Target: hemerythrin-like domain-containing protein from Bradymonas sediminis

Target sequence: MQLTLQHAKIDAHISVMREPLHCKSESLLNDAERLLELKNYSRRIGQMLDEYVHEQQCSLLLKATRILGDSLEEVCAIHEQNAKLIAQHRHFDALLNDANLTLDRQWLAEVRAQFDRLCACFERQSAAEREFYAQYSTIIFPAGAATD

Starting minibinder: MKERFRKLTKRQLKRLLGVVEGIYESQKEYVDRLRRRGDPRAETAARAAEEYREIVEELREVLEEVERAEG

Structure prediction before any mutation:
């Protein structure tokens, strides 16, 4: 299973975006090349999130749902965090790529705020998944529990 | 099969049903995307979607049993 690697790749792509978006300078407004790079990273993240969530649904969540009926809250929590993360990324990506918006201070402030929300969503999803693995991996994956 | 769901309250059943229905619909769309691009993962994804459909049916049946018992 490659879920751990897929998750790390998403984390890495988000991390690349952190420096240019955490800089308080307005220079990004005048850097079309850097802005294009951010747009491309955001779209790549969206593709990776879609693949990750659906591959998780084919494996971890399906097995958990079939085996753990009593663990309803944990299964629902993973699903809810995945849905929130995807929705937050869609909102961020739409804002970053909206050709009808004026690229000014107000826009940049909103892009930064939405990126911070995206990072927070990703951290919450990561924490929910780690907690779930910690509690249930040996029950769900008895043959493969030791692999990561 | 359905026995594990009979331990749940009505509220828990409705919540789980909503979640699994959402996953099933999302997974069907994923299967369609994979098939359109010839992705070999499509068959595994389709089997997973079918398993989710079966779980949805089981949850619906248990929820109907609980609702009948209430009157």
């Amino acid at each position: 299973m490659q879920l751990t690697l897929q998750h790390a790749k998403i984390d890495a792509h988000i991390s690349v975006m952190r420096e240019p978006l955490h800089c308080k300078s307005e220079s990004l407004l005048n850097d079309a090349e850097r802005l294009l790079e951010l747009k491309n990273y955001s779209r790549r993240i969206g593709q990776m999130l879609d693949e990750y969530v659906h591959e998780q649904q084919c494996s971890l969540l399906l097995k958990a749902t079939r085996i753990l009926g009593d663990s309803l809250e944990e299964v629902c929590a993973i699903h809810e965090q995945n849905a929130k993360l995807i929705a937050q990324h869609r909102h961020f990506d739409a804002l970053l790529n909206d050709a009808n918006l004026t690229l000014d201070r107000q826009w940049l402030a909103e892009v930064r705020a939405q990126f911070d929300r995206l990072c927070a969503c990703f951290e919450r999803q990561s924490a929910a998944e780690r907690e779930f693995y910690a509690q249930y991996s040996t029950i769900i994956f008895p043959a493969g529990a030791a692999t990561d | 099969m359905k026995e594990r769901f009979r331990k749940l309250t009505k509220r828990q059943l409705k919540r789980l049903l909503g979640v699994v229905e959402g996953i099933y619909e999302s997974q069907k769309e994923y299967v369609d995307r994979l098939r359109r691009r010839g992705d070999p993962r499509a068959e595994t994804a389709a089997r997973a979607a079918e398993e989710y459909r079966e779980i949805v049916e089981e949850l619906r049946e248990v929820l109907e049993e609980v609702e009948r018992a209430e009157g």

All structures and binding outcomes here are computed predictions, not measurements.

## Mutant 1

For the Arg4→Asn + Ala45→His mutant, predicted affinity rises sharply over the starting design. In binder helix 3, Ala45 only grazes target Cys58, whereas histidine lies against His54, Glu55 and Cys58 and hydrogen-bonds to Glu55. In helix 1, Asn4 rests on target Gly69, giving up arginine's packing and backbone hydrogen bond with target Arg66. Filling the space at position 45 is the likelier source of the gain, though neither replacement is tested alone. Both enter the working design.

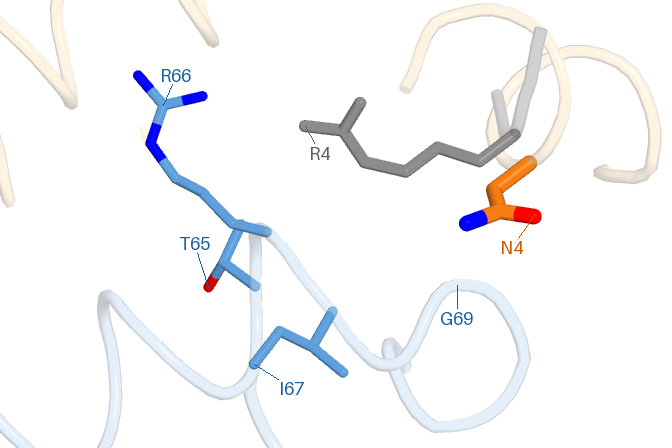
Arg4→Asn near target Arg66 and Gly69, with the old side chain gray, the new one orange and target residues blue. Only one of the repeated predictions is pictured each time, with dashes for its possible hydrogen bonds; only those that persist from model to model count as bonds in the text.

## Mutant 2

The Gln27→Phe + Tyr30→His mutant is dropped, with weaker predicted binding. In binder helix 2, Gln27 hydrogen-bonds to target Gln57 and the backbone of His54. Phenylalanine touches both, and Cys58 too, but can make neither bond, which suggests that extra surface is a poor substitute for the amide. Binder His30 keeps tyrosine's contact with target His54.

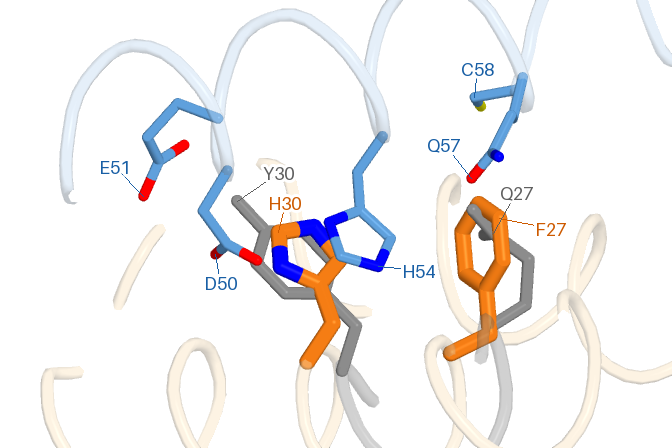
Gln27→Phe + Tyr30→His beside target His54, Gln57 and Cys58.

## Mutant 3

With Gln27→His + Arg33→Glu, both in helix 2, the binder is expected to hold the target less tightly, so neither is kept. His27 retains a hydrogen bond to target Gln57 but loses the one to the His54 backbone. Glu33 forfeits the salt bridge to target Asp50, and binder Ser26 loses its bond to target Gln57. Any of these polar losses could contribute.

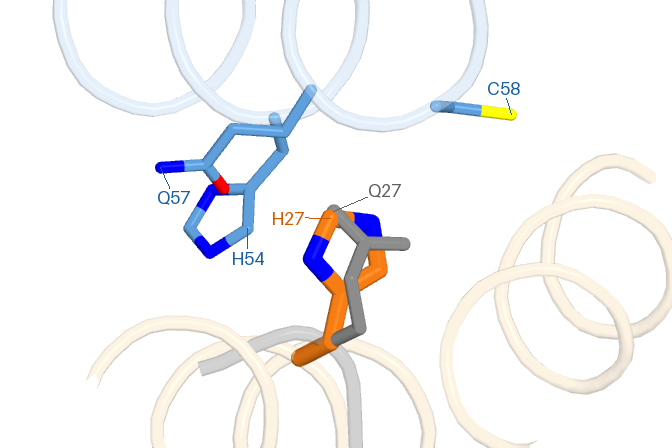
Gln27→His with target His54, Gln57 and Cys58.

## Mutant 4

For Met1→Trp + Arg41→Asn, modelled affinity stays about level, and the working design is unchanged. At the binder's N-terminus, tryptophan leans on target Arg66 as methionine does. In helix 3, Asn41 exchanges salt bridges to target Glu51 and Glu55 for a hydrogen bond to Glu55. A neutral polar contact may therefore suffice at this acidic patch, unless the tryptophan masks a loss.

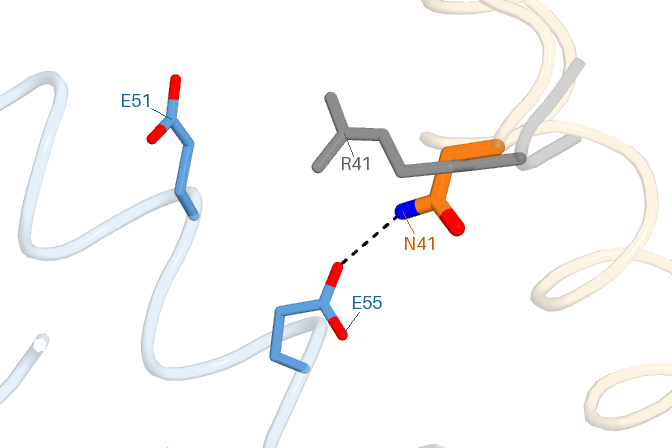
Arg41→Asn opposite target Glu51 and Glu55.

## Mutant 5

The Val19→Lys + Arg33→Glu mutant is discarded, as it is predicted to bind far worse. Val19, in binder helix 2, sits against target Cys76 and His79; lysine leaves both to form a salt bridge with Glu80. Binder Glu33 meanwhile puts a negative charge close to target Asp50. The new ion pair apparently cannot pay for the lost packing and the repulsion together.

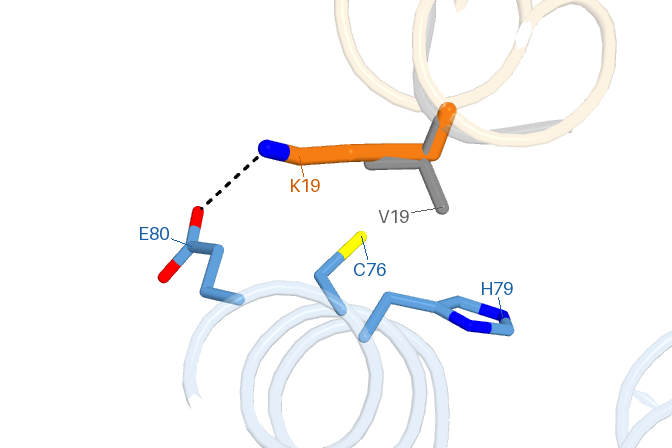
Val19→Lys near target Cys76, His79 and Glu80.

## Mutant 6

With Leu8→Val + Tyr52→Val, predicted binding is much weaker, and the pair is set aside. The mutant cannot be placed reliably on the target, so only the old contacts offer clues. Leu8, in a binder loop, just brushes target Gly69. Tyr52, in helix 3, packs against target Gln57 and Leu62 and hydrogen-bonds to their backbone. Valine has neither that reach nor a hydroxyl, making position 52 the stronger suspect.

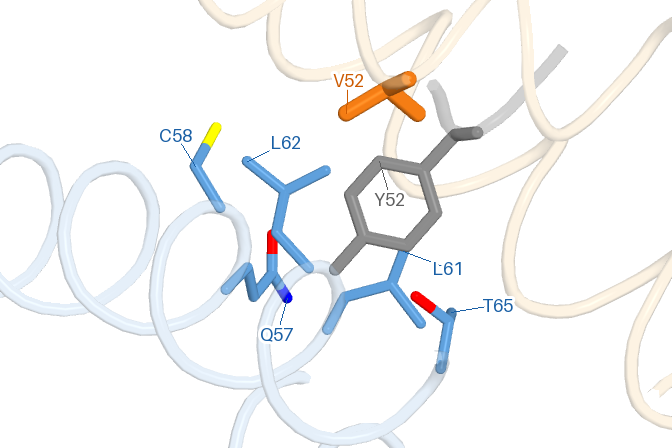
Tyr52→Val with target Gln57, Cys58, Leu61, Leu62 and Thr65.

## Mutant 7

For Leu16→Ile + Arg33→Asp, computed affinity is essentially unchanged, and neither replacement is adopted. Ile16, in binder helix 2, keeps leucine's contact with target Leu72 and adds Cys76. Asp33 loses the salt bridge to target Asp50 and finds no lasting partner. Either that bridge matters little or the added packing offsets its loss.

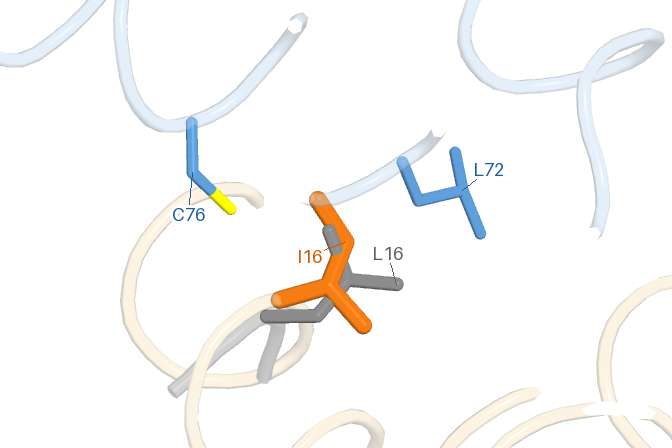
Leu16→Ile beside target Leu72 and Cys76.

## Mutant 8

The Arg15→Phe + Ile23→Gln mutant is rejected for lower predicted affinity. Both positions lie in binder helix 2. Phe15 still touches target Cys76 but cannot reproduce arginine's salt bridge to Glu80. Gln23 preserves isoleucine's packing with target Gln57 and His79 and adds hydrogen bonds to them. The lost charge pair may outweigh those bonds, or they may fail to repay the cost of taking an amide out of water.

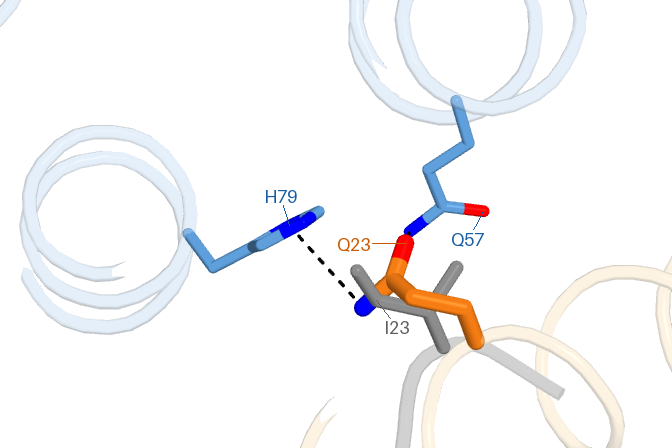
Ile23→Gln with target Gln57 and His79.

## Mutant 9

With Tyr30→His + Arg41→His, the binder is predicted to bind less avidly, and the working design stands. His30 stays against target His54, but His41 scarcely reaches target Glu55 and loses arginine's salt bridges. Asn41 also loses them in mutant 4, without an overall penalty, but makes a hydrogen bond instead. The absence of that bond, or the smaller ring at position 30, could explain the difference.

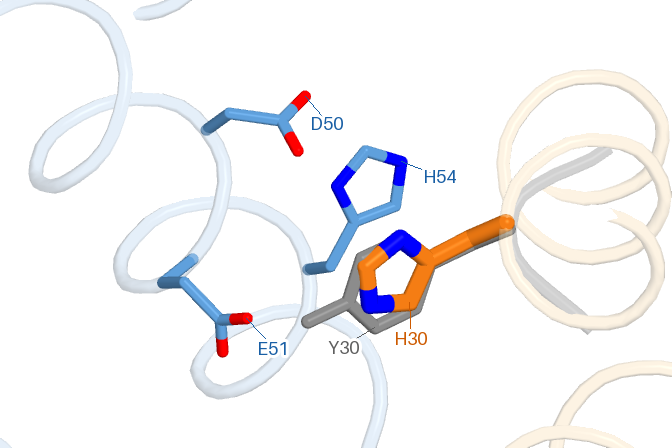
Tyr30→His near target Asp50, Glu51 and His54.

## Mutant 10

For Leu16→Phe + Glu51→Gln, predicted affinity rises. Where binder Leu16 touches only target Leu72, phenylalanine spans Thr65, Leu72, Val75 and Cys76, a largely nonpolar patch suited to a broad ring. In helix 3, binder Gln51 stays on target Leu62 but loses the packing and salt bridge with Arg66. Fuller coverage by the ring plausibly drives the gain, although the two effects are not separated. Both replacements join the working design.

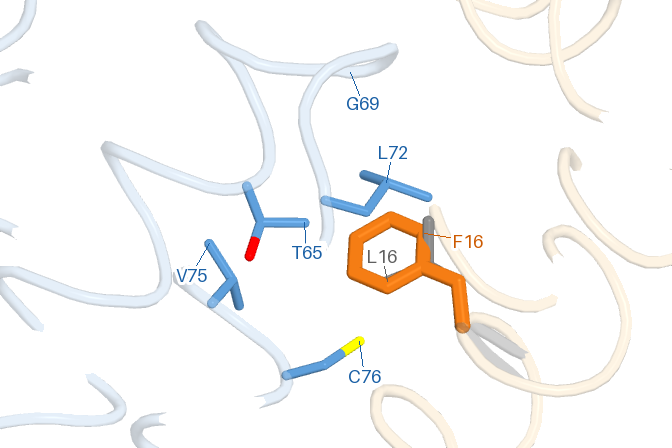
Leu16→Phe among target Thr65, Leu72, Val75 and Cys76.

## Mutant 11

The Phe16→Glu + Gln27→Glu mutant is dropped: predicted binding is far worse, with no dependable placement on the target. Judging from the old contacts, Glu16 would bring a charge to the nonpolar patch around target Leu72 and Val75. Glu27 would lack the amide donor that glutamine can offer the backbone of target His54. Both are plausible costs.

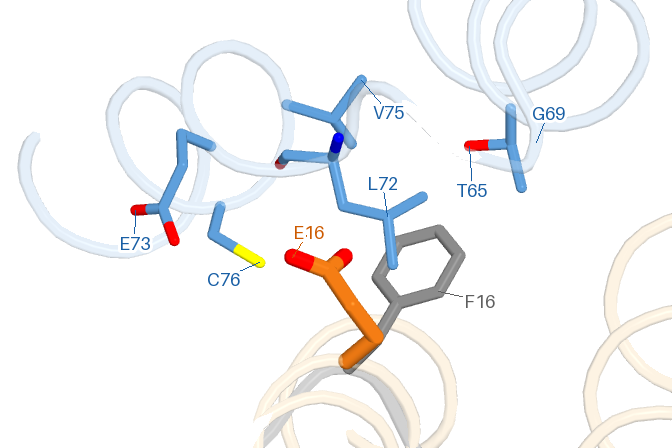
Phe16→Glu laid onto the earlier design's pose, near target Thr65, Leu72, Val75 and Cys76.

## Mutant 12

With Phe16→Leu + Tyr52→Leu, a looser hold on the target is expected, so both aromatic residues stay. Reverting binder position 16 shrinks its contact to target Leu72 alone. Leu52 still meets target Leu62 but loses the Gln57 contact and tyrosine's hydrogen bonding to the backbone. Hydrophobic character alone seems unable to replace what these rings supply together.

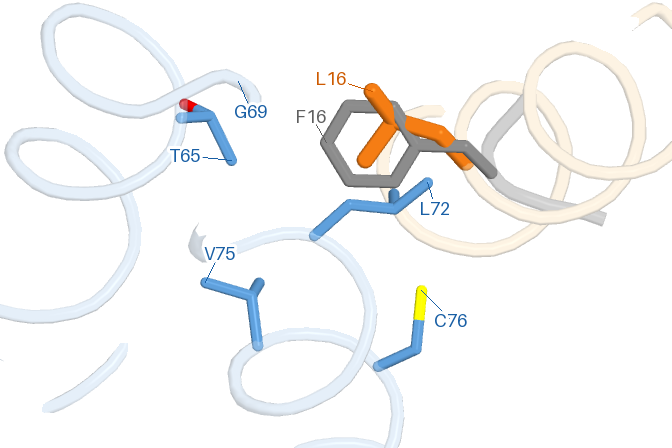
Phe16→Leu with target Thr65, Leu72, Val75 and Cys76.

## Mutant 13

For Asn4→Gln + Ala48→Ile, modelled affinity falls, and neither is carried forward. Gln4 keeps the contact with target Gly69. In binder helix 3, Ile48 adds target Leu62 to alanine's contact with Cys58. Elsewhere, however, binder Phe16 leaves target Cys76, and binder Ser26 and Gln27 lose a hydrogen bond and packing, respectively, with target Gln57. The branched side chain may wedge the surfaces apart.

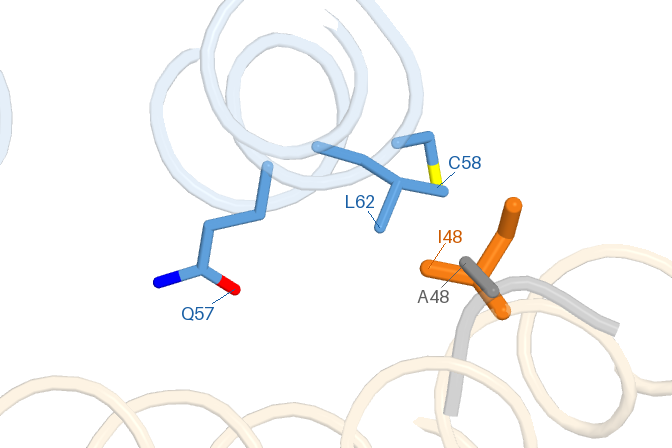
Ala48→Ile beside target Gln57, Cys58 and Leu62.

## Mutant 14

The Val19→Gln + Arg41→Val mutant is set aside, with poorer predicted binding. Gln19 gains a hydrogen bond to the backbone of target Cys76 but loses His79. Val41, short and nonpolar, leaves target Glu51 and Glu55 without arginine's salt bridges. Binder Phe16 also slips off target Val75, so the cost may be spread across the interface.

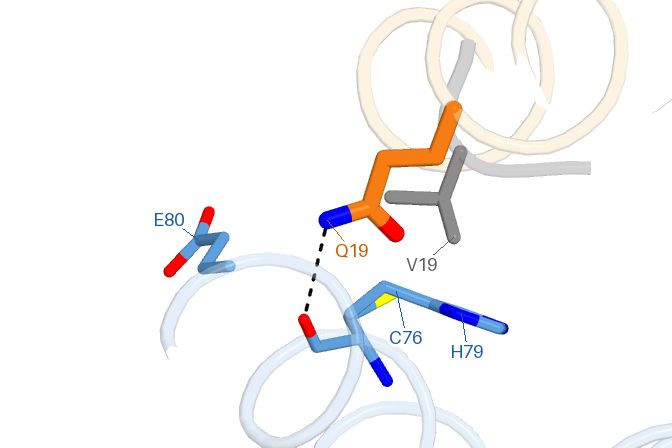
Val19→Gln near target Cys76, His79 and Glu80.

## Mutant 15

With Val19→Ile + Gln51→Ile, the binder is predicted to bind less well, and the working design is retained. Ile19 touches target Cys76 and His79 just as valine does, while Ile51 keeps target Leu62 and adds Arg66. The contacts do not explain the decline.

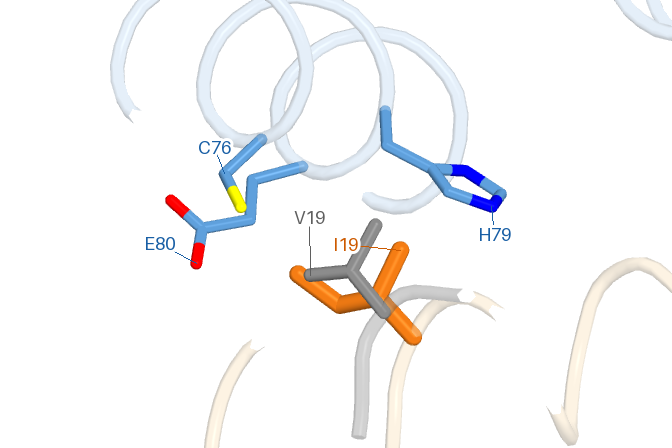
Val19→Ile with target Cys76, His79 and Glu80.

## Mutant 16

For Asn4→Asp + Tyr52→His, computed affinity falls steeply, and the pair is rejected. Asp4 loses target Gly69 and makes no stable contact in its place. His52 touches target Leu62 but neither packs against Gln57 nor bonds to the backbone. A shorter aromatic side chain probably cannot span the distance that tyrosine does, though the new charge at position 4 may share the blame.

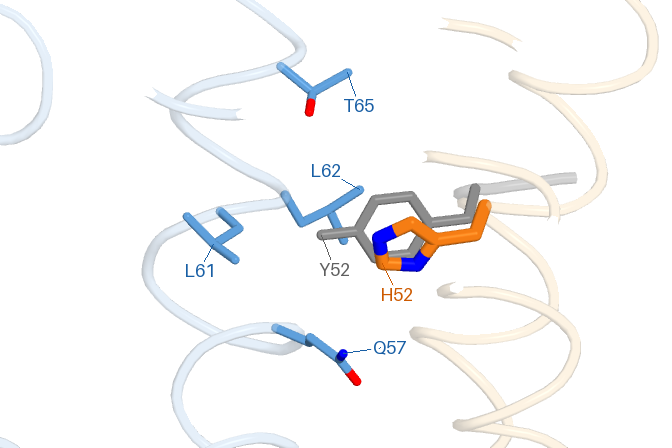
Tyr52→His beside target Gln57, Leu61, Leu62 and Thr65.

## Mutant 17

The Lys7→Gln + Tyr52→Leu mutant is discarded for much weaker predicted binding. Position 7, in binder helix 1, is marginal either way: lysine skims target Asp70 and glutamine skims Leu68. Leu52 abandons tyrosine's contacts for target Cys58, and the binder shifts, its N-terminal residues moving onto target Thr65 and Leu68. Leu52 also appears in the milder decline of mutant 12, so its cost may depend on context. Still, every mutant lacking Tyr52 fares worse, consistent with an anchoring role.

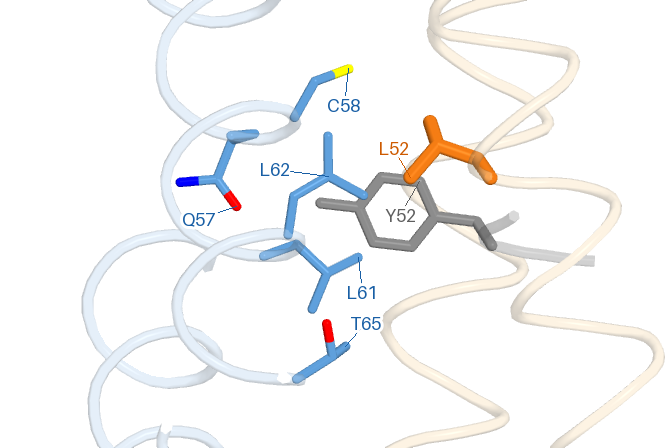
Tyr52→Leu near target Gln57, Cys58, Leu62 and Thr65.

## The resulting design

The best design is mutant 10, which carries Arg4→Asn + Leu16→Phe + Ala45→His + Glu51→Gln. It is predicted to bind far better than the start, through a confidently modelled interface.

Final sequence: MKENFRKLTKRQLKRFLGVVEGIYESQKEYVDRLRRRGDPRAETHARAAEQYREIVEELREVLEEVERAEG

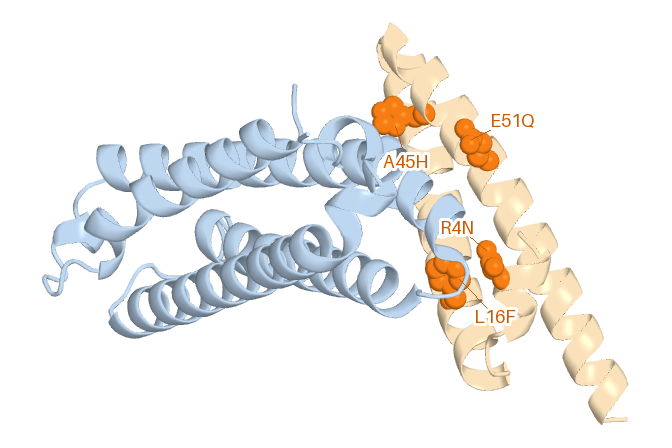
The final complex, with the target pale blue, the binder pale orange and side chains that differ from the start as orange spheres.

## What the predictions favor

Because replacements come in pairs, each positional preference is an inference. The predictions favor three rings on the binder: Phe16 over the nonpolar patch at target Leu72 and Val75, His45 against target His54, Glu55 and Cys58, and Tyr52 reaching the backbone of target Gln57 and Leu62. Asn4 and Gln51 accompany the gains, but their own value is unresolved.

Around these rings, the predictions favor compact nonpolar residues at binder Val19, Ile23 and Ala48, Tyr30 against target His54, and hydrogen bonds from Ser26 and Gln27 to target His54 and Gln57. The target's acidic residues pair with binder Arg15, Arg33 and Arg41, although the bridge at 33 may be dispensable and asparagine may serve at 41.

The changes to avoid are shortening Tyr52, replacing the Gln27 amide, putting charge at binder positions 16 or 19, and adding bulk at 48. An added contact is no assurance of better predicted binding, especially when it displaces existing packing or hydrogen bonds to the target's backbone.